# Nanobody swaps against a cyanobacterial anti-anti-sigma factor

The target was the anti-anti-sigma regulatory factor (antagonist of anti-sigma factor) from Cyanobacteriota.

Target sequence: MGVNPCILADSQDTHRSREEICMNVVIQPQGNLDLKASAMLQQNIARLAWEKYNRWFIDLGEVTTVSHSGLIALITANQLAKKTGRRLSLCNLKGSVMYLLEITELDRLLDILSDDDEPMGVVDKIVF

Starting nanobody, numbered sequentially along the chain: EVQLVESGGGLVQAGGSLRLSCVASGITSDILFLAWYRQPPGNERDWVATILRALIDYADSVKGRFTVSRDNAKNTLYLQMNSLEPEDTATYYCWDLINFIWGQGTLVTVSS

Predicted complex (target, then binder):
């Protein structure tokens, strides 16, 4: 039912039990969001709906261009996160991608972190 | 809350034309991204076309024959289908990408 909202704290080896663990996930495409990469993004996002991560990040730092399929994949990811009670944010956007989101008005739908923000806590990564 | 109603389907001879409409109601956001899909008899739903505000894209099988347009004042998406082929026979669905809502579909039958 619920997701794990906790941030993983580093436990020391002496008699300390682990604190509540919060799981964040970062999905990082390693190139432009073309048709193939968009399909891989959709697959990974669909799998996250079965996982206990409560905070989803898409790191677009290696992405210069986004195809139409890529825009659909981002919309779908966002709406799936909302419907399943998770929060999705985009980070590390290059100017070309930011411009595309602005002209499509997707910047009004998607939560875009500033350049100074980064995921906090323990972070699992999916790179493709 | 959001509802999509397709209309305009029917029986048409190969080479003919039809214009489908998708009327959206219950809209609570000024962001409305819509797509056309079709489901041939006994098959999966296939993507046909998407409109993201001004950005429009089409499946290769329909490029040059189908045209999407939108009347924002009426919250209506249109699909103009020309040079229809028997392979275009399908139930055509409108899809709201934001709300994950399908319409009921409208049947298009293209006879040879």
């Amino acid at each position: 039912m619920g997701v794990n909202p906790c941030i993983l704290a580093d436990s020391q080896d002496t008699h300390r039990s682990r604190e509540e663990i919060c799981m964040n996930v970062v999905i990082q495409p390693q190139g432009n969001l073309d048709l193939k990469a968009s399909a891989m993004l959709q697959q990974n996002i669909a799998r996250l709906a079965w996982e206990k991560y409560n905070r989803w990040f898409i790191d677009l730092g290696e992405v210069t261009t986004v195809s139409h399929s890529g825009l659909i994949a981002l919309i779908t990811a966002n709406q799936l996160a909302k419907k399943t009670g998770r929060r999705l944010s985009l980070c590390n956007l290059k100017g070309s991608v930011m411009y595309l989101l602005e002209i499509t008005e997707l910047d009004r739908l998607l939560d875009i972190l500033s350049d100074d923000d980064e995921p906090m806590g323990v972070v699992d990564k999916i790179v493709f | 809350e959001v509802q999509l109603v397709e209309s305009g389907g029917g029986l048409v001879q190969a080479g003919g034309s039809l214009r489908l409409s998708c009327v959206a109601s219950g809209i609570t956001s000024d962001i409305l991204f819509l797509a056309w899909y079709r489901q041939p008899p006994g098959n999966e739903r296939d993507w046909v076309a998407t409109i993201l505000r001004a950005l429009i894209d089409y499946a290769d099988s329909v490029k040059g024959r189908f045209t999407v347009s939108r009347d924002n004042a009426k919250n209506t998406l249109y699909l103009q289908m020309n040079s229809l082929e028997p392979e275009d026979t399908a139930t055509y669905y409108c899809w709201d990408l934001i709300n994950f809502i399908w319409g009921q579909g409208t049947l298009v039958t293209v006879s040879s």

Every structure and outcome here reflects how a computer model saw the interface, and none was measured in a lab.

## CDR3 near the target's Q79 and K83

The first variant, I98Y/N99D in the nanobody's CDR3, was predicted to be deleterious. I98 had lain against the target's L109 and made a backbone hydrogen bond to its Q79, while N99 only grazed its K83. The variant could not be placed with confidence, so either the bulky ring or the new charge might have been responsible.

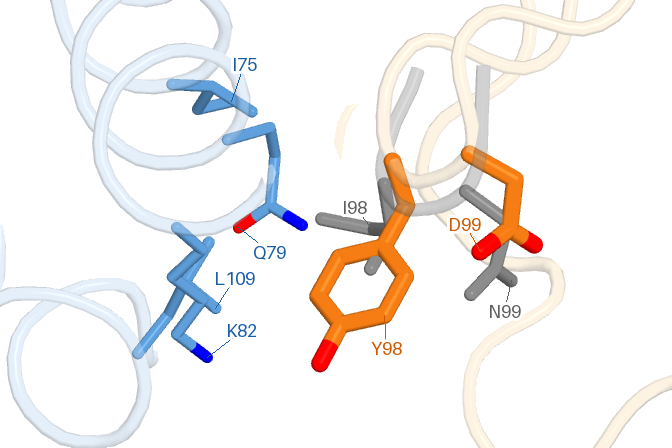
I98Y/N99D near the target's I75, Q79, K82 and L109, with old side chains in gray, new ones in orange and target residues in blue. Here and below, any dashes link polar atoms that lie close in one sampled model; the discussion ignores those that don't recur across predictions.

With N99W alone, the modelled interface deteriorated. Trading a small polar side chain for a large ring left no reliable pose, something the original's faint contact with the target's K83 did little to explain.

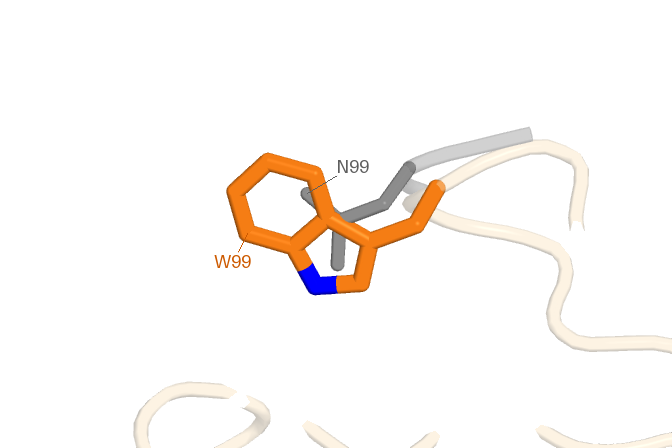
N99W, with no target residue close enough to be drawn.

## CDR2 and its neighbours along the target's H68–I75 helix

I56Y, in CDR2, was predicted to be neutral. Neither side chain touched the target consistently, which probably explained the indifference. The starting design remained the incumbent, the best design so far.

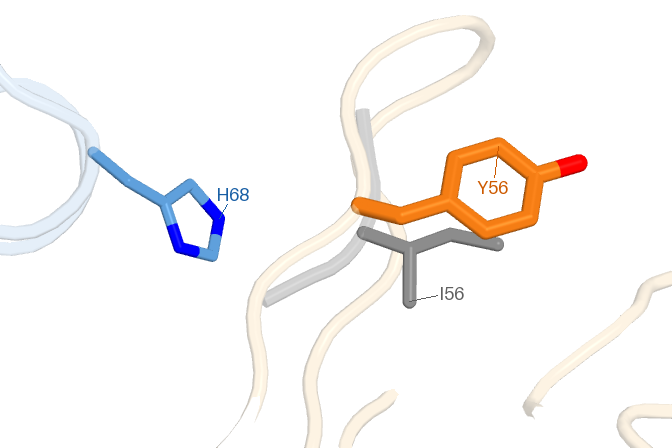
I56Y beside the target's H68.

For F33A/L52W/L97T, the predicted effect was negative. All had been hydrophobic contacts: F33 in CDR1 with the target's I75 and L106, L52 in CDR2 with its H68, L71 and I75, and L97 in CDR3 with its I72. No dependable pose emerged. A cavity, crowding or added polarity could each have spoiled the fit.

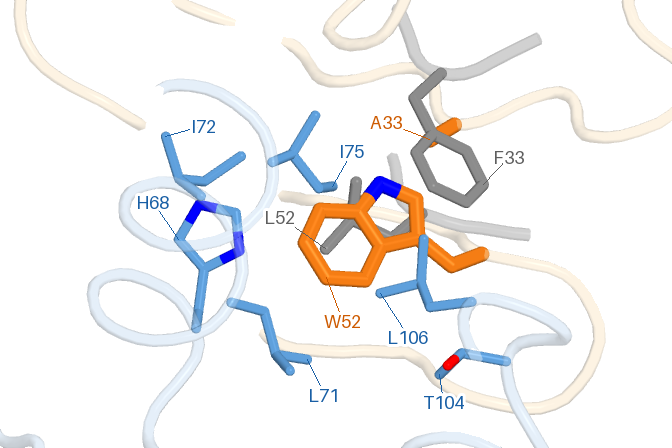
L52W and F33A among the target's H68, L71, I72, I75, T104 and L106.

D57Q/L97N was also predicted to be deleterious. D57 had rested on the target's H68 and L97 on its I72, and the new pose was uncertain. A polar amide seemed a poor partner for isoleucine, though the swap at 57 could have contributed.

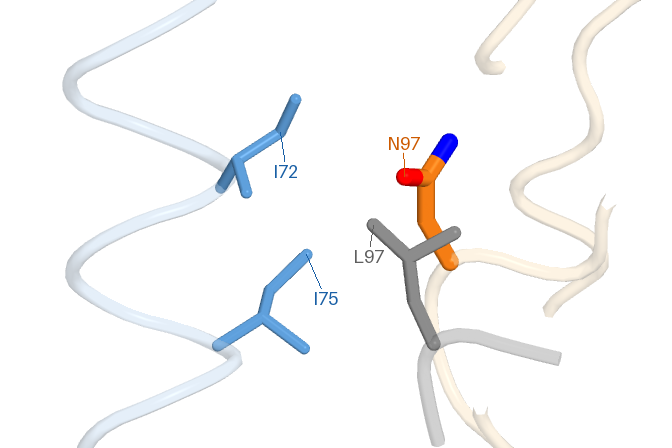
L97N facing the target's I72 and I75.

## CDR1 at the target's T104, and the interface edges

F33Y improved the modelled interface. The ring kept its contact with the target's L106, gave up I75 and gained a hydrogen bond to the backbone of T104, presumably through the added hydroxyl. That bond apparently outweighed losses at the target's R108, which no longer paired with the binder's D30 or touched its I31. This variant became the incumbent.

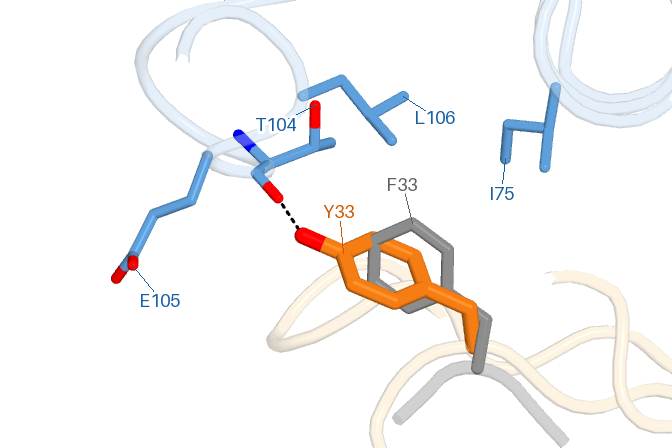
F33Y with the target's I75, T104, E105 and L106.

The predicted effect of D57S/F100Q was strongly positive. In CDR2, the smaller serine only brushed the target's H68, which the framework residue W47 now reached, and the binder's L52 gained contact with the target's T104. In CDR3, F100 had spanned the target's T76, Q79, L80 and K83, whereas glutamine touched just the polar T76 and Q79.

Less bulk at these edges may have let the nanobody settle better, but neither swap was tested alone. Both were carried forward.

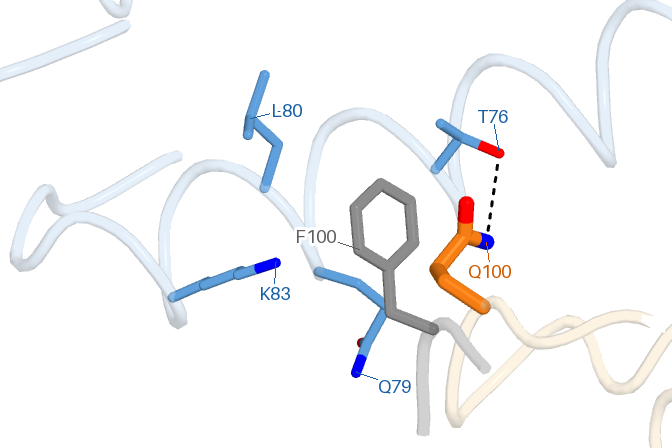
F100Q alongside the target's T76, Q79, L80 and K83.

## CDR2 at the target's E105

Under R53Q/I98V/N99R, the modelled interface deteriorated. R53 in CDR2 had lain across the target's T104 and E105, forming a salt bridge with the glutamate. Glutamine kept the packing but offered only a hydrogen bond. V98 preserved the backbone bond to the target's Q79 and touched its L109, while R99 found no regular partner.

The binder's I31 and Y33 gained contacts, but its Q100 lost hold. The missing charge pair was a plausible cause of the decline.

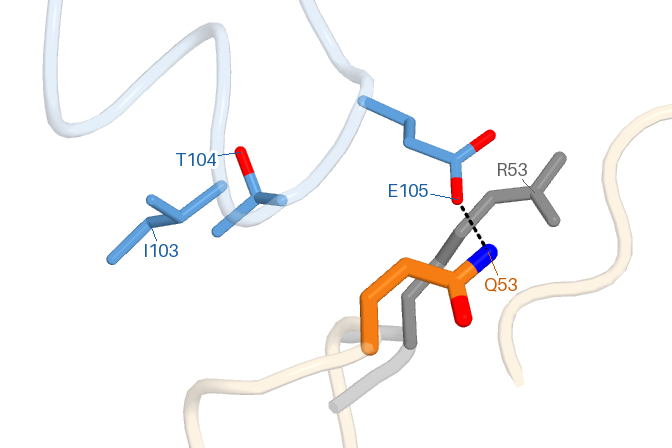
R53Q next to the target's I103, T104 and E105.

R53W/L97M was predicted to be strongly deleterious. Tryptophan could not replace the salt bridge to the target's E105, and flexible methionine displaced a leucine that had nestled against its I72 and I75. With no trustworthy pose, their shares of the damage were unclear.

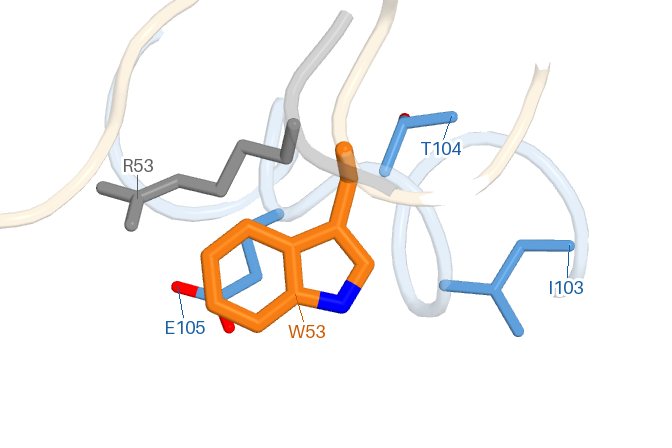
R53W near the target's I103, T104 and E105.

For Y33F/T50I/R53H, the predicted effect was sharply negative. F33 still touched the target's L106 but lacked the bond to its T104 backbone, and H53 reduced the E105 salt bridge to a hydrogen bond. In CDR2, I50 pressed against the target's I72, which threonine had only skimmed. Meanwhile, the binder's L97 lost I72, its Q100 lost T76 and its I98 gained L109. The new hydrophobic contacts apparently could not cover the losses.

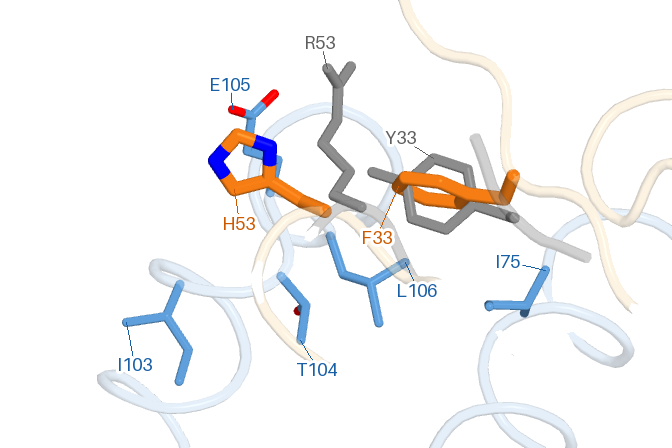
R53H and Y33F with the target's I75, I103, T104, E105 and L106.

R53L by itself made the modelled interface deteriorate badly. No convincing pose remained, and this time the loss belonged to position 53 alone. Leucine is shorter than arginine and uncharged, so the result suggested that reaching the target's E105 with a positive charge mattered greatly.

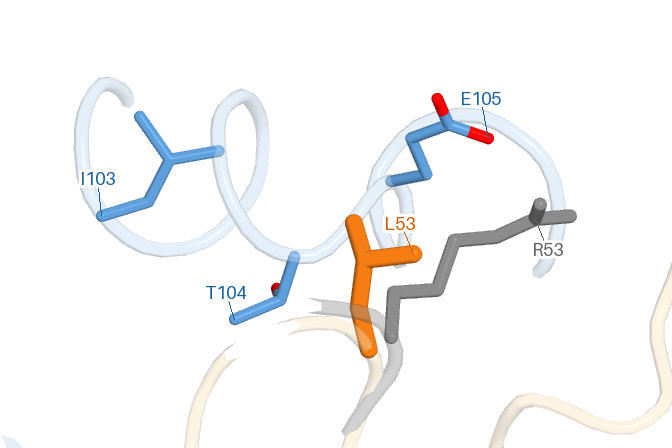
R53L beside the target's I103, T104 and E105.

## The loops around the target's L71, T104 and Q79

L52G/R53Q/L55V, all in CDR2, had a strongly negative predicted effect. L52 had bridged the target's L71 and T104, and L55 had also leaned on T104. Trimming both while removing the charge at 53 probably left too little grip, and the pose became uncertain.

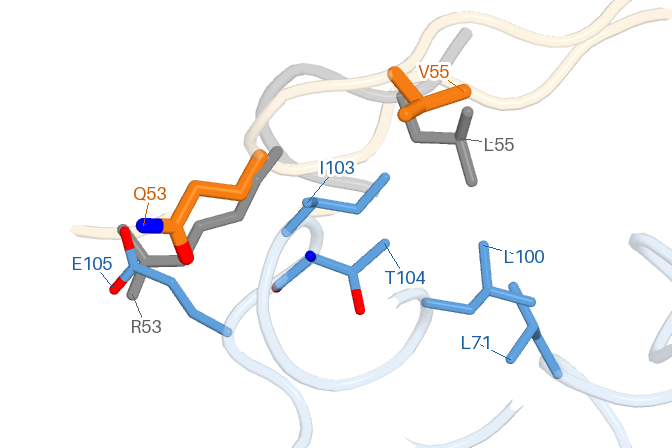
L52G/R53Q/L55V laid onto the earlier design's pose, showing R53Q and L55V near the target's L71, L100, I103, T104 and E105.

Y33H/I98V was predicted to be deleterious. Histidine retained the bond to the target's T104 backbone and the contact with its L106. Valine kept the backbone bond to Q79 and added L109. Only the contact between the binder's Q100 and the target's T76 disappeared, so the contacts gave little explanation.

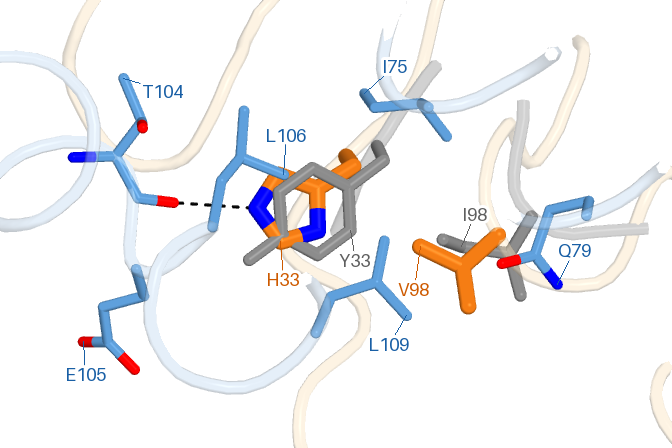
Y33H/I98V with the target's I75, Q79, T104, E105, L106 and L109.

With R53L/L55Y/I98N, the modelled interface deteriorated severely. The old residues had engaged the target's E105, T104 and Q79 respectively, and the variant had no reliable placement. Since R53L alone had done similar harm, little could be learned about the other swaps.

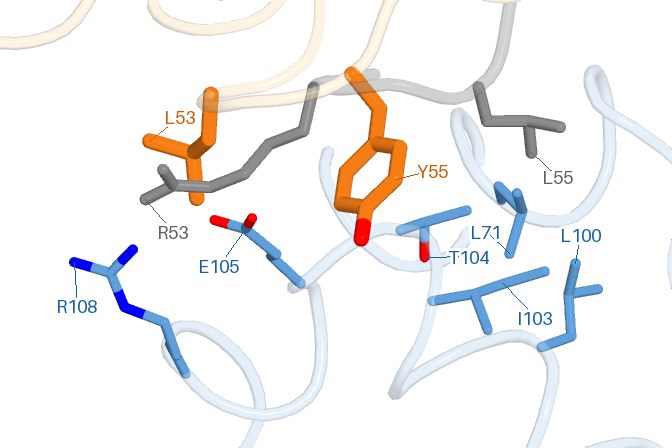
R53L and L55Y near the target's L71, L100, I103, T104, E105 and R108.

L52Q/L55A was predicted to be highly deleterious. Although R53 remained, the pose was unresolved. The leucines had covered the target's L71 and T104, and a polar amide and a small methyl group were probably poor substitutes.

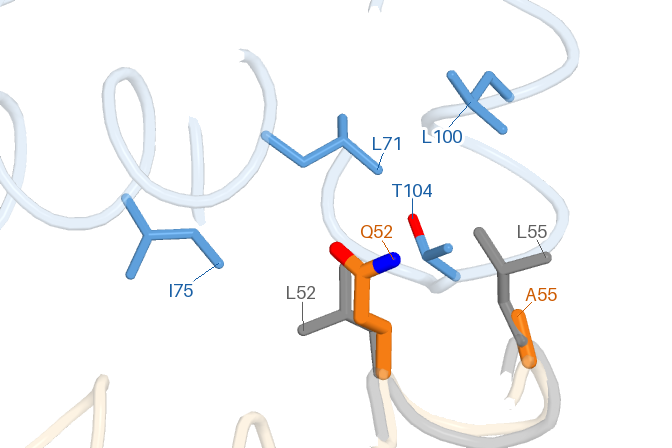
L52Q/L55A laid onto the earlier design's pose, with the target's L71, I75, L100 and T104.

The predicted effect of Y33N/I98H was strongly negative, with no dependable pose. Asparagine lacked the ring and reach with which Y33 had met the target's L106 and T104. Histidine put a polar ring where I98 had bonded to its Q79. Either could have been costly.

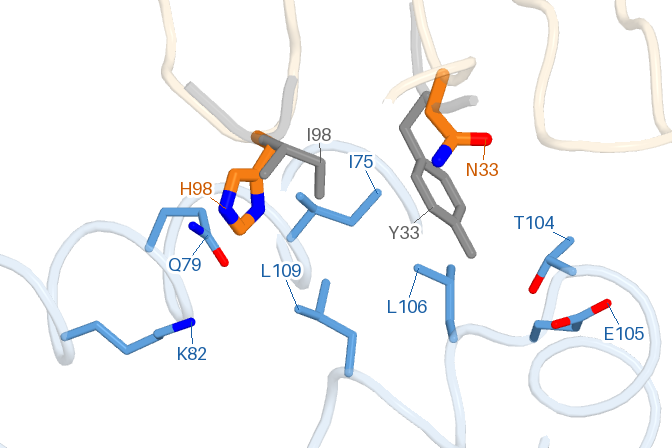
Y33N/I98H laid onto the earlier design's pose, near the target's I75, Q79, K82, T104, L106 and L109.

T28G/L97I/I98V was predicted to be beneficial. Position 28 in CDR1 made no lasting contact before or after. I97 met the target's I72 and I75 as leucine had, V98 kept the backbone bond to its Q79, and the binder's Q100 let go of T76 and Q79.

These contacts did not explain the gain. A subtler change in loop shape was possible, but no swap could take the credit, and I98V had also appeared in variants that fared worse. All three entered the new incumbent.

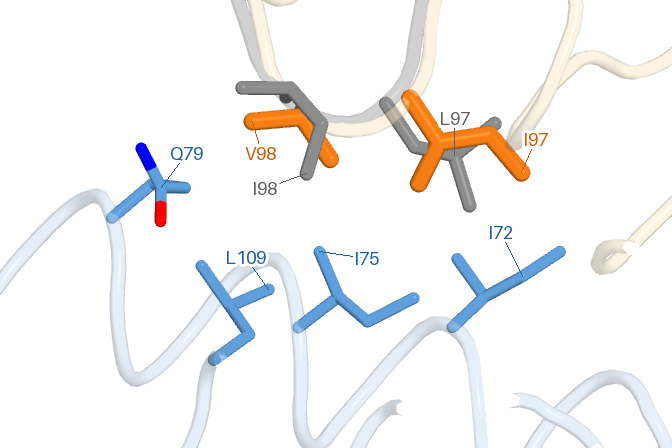
L97I and I98V facing the target's I72, I75, Q79 and L109.

L52S/L55M caused the modelled interface to deteriorate steeply, leaving the pose in doubt. Methionine kept position 55 hydrophobic, but serine probably could not fill the space L52 had occupied against the target's L71 and T104. Their separate effects were unknown.

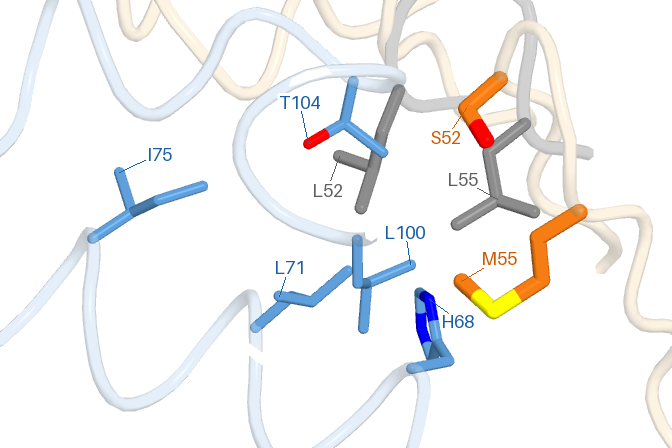
L55M and L52S with the target's H68, L71, I75, L100 and T104.

For Y33F/L52F/R53P, the predicted effect was heavily negative. F52 kept the target's L71 and T104 and added H68, while the binder's T50 traded its contact with I72 for a hydrogen bond to H68. F33 and P53 still touched the target, but the T104 backbone bond and E105 salt bridge were gone. Packing apparently could not replace them, and proline may also have strained CDR2.

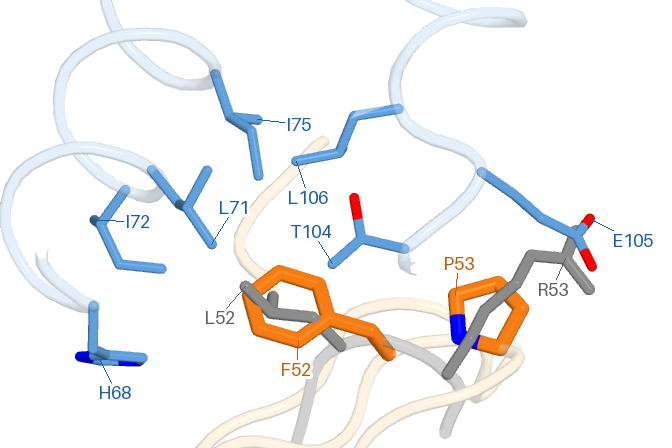
L52F and R53P among the target's H68, L71, I72, I75, T104, E105 and L106.

## The interface as a whole

The best design carried T28G/F33Y/D57S/L97I/I98V/F100Q. Its interface was modelled with confidence and was predicted to be far better than the starting one.

Its sequence: EVQLVESGGGLVQAGGSLRLSCVASGIGSDILYLAWYRQPPGNERDWVATILRALISYADSVKGRFTVSRDNAKNTLYLQMNSLEPEDTATYYCWDIVNQIWGQGTLVTVSS

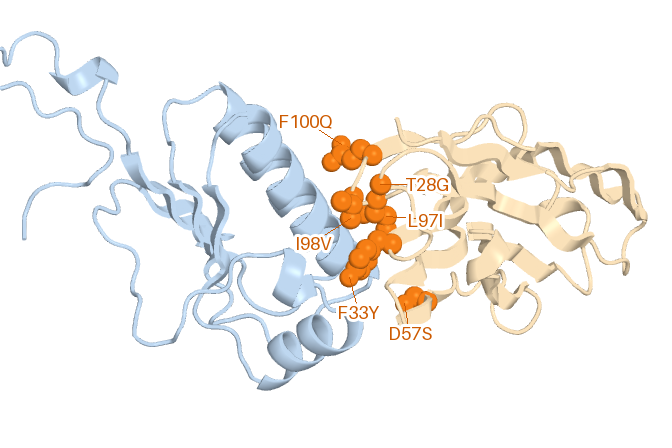
The whole final complex, with the target in pale blue, the binder in pale orange and side chains that differ from the start as orange spheres.

The predictions favored a binder with precise polar anchors beside hydrophobic packing. The clearest needs were arginine at 53, pairing with the target's E105, and tyrosine at 33, bonding to its T104 backbone while touching L106.

Around these, the favored design had leucines at 52 and 55 over the target's L71 and T104. Branched hydrophobic I97 covered the target's I72 and I75, with the binder's T50 and W95 also meeting I72, and V98 bonded through its backbone to the target's Q79. At the edges, the predictions preferred serine at 57, which joined the binder's W47 against the target's H68, combined with glutamine at 100.

They argued against removing the charge at 53, losing the tyrosine at 33 or placing tryptophan at 99. Replacing L52 or L55, or making 97 or 98 polar, also looked unfavorable, though that evidence came only from combined swaps.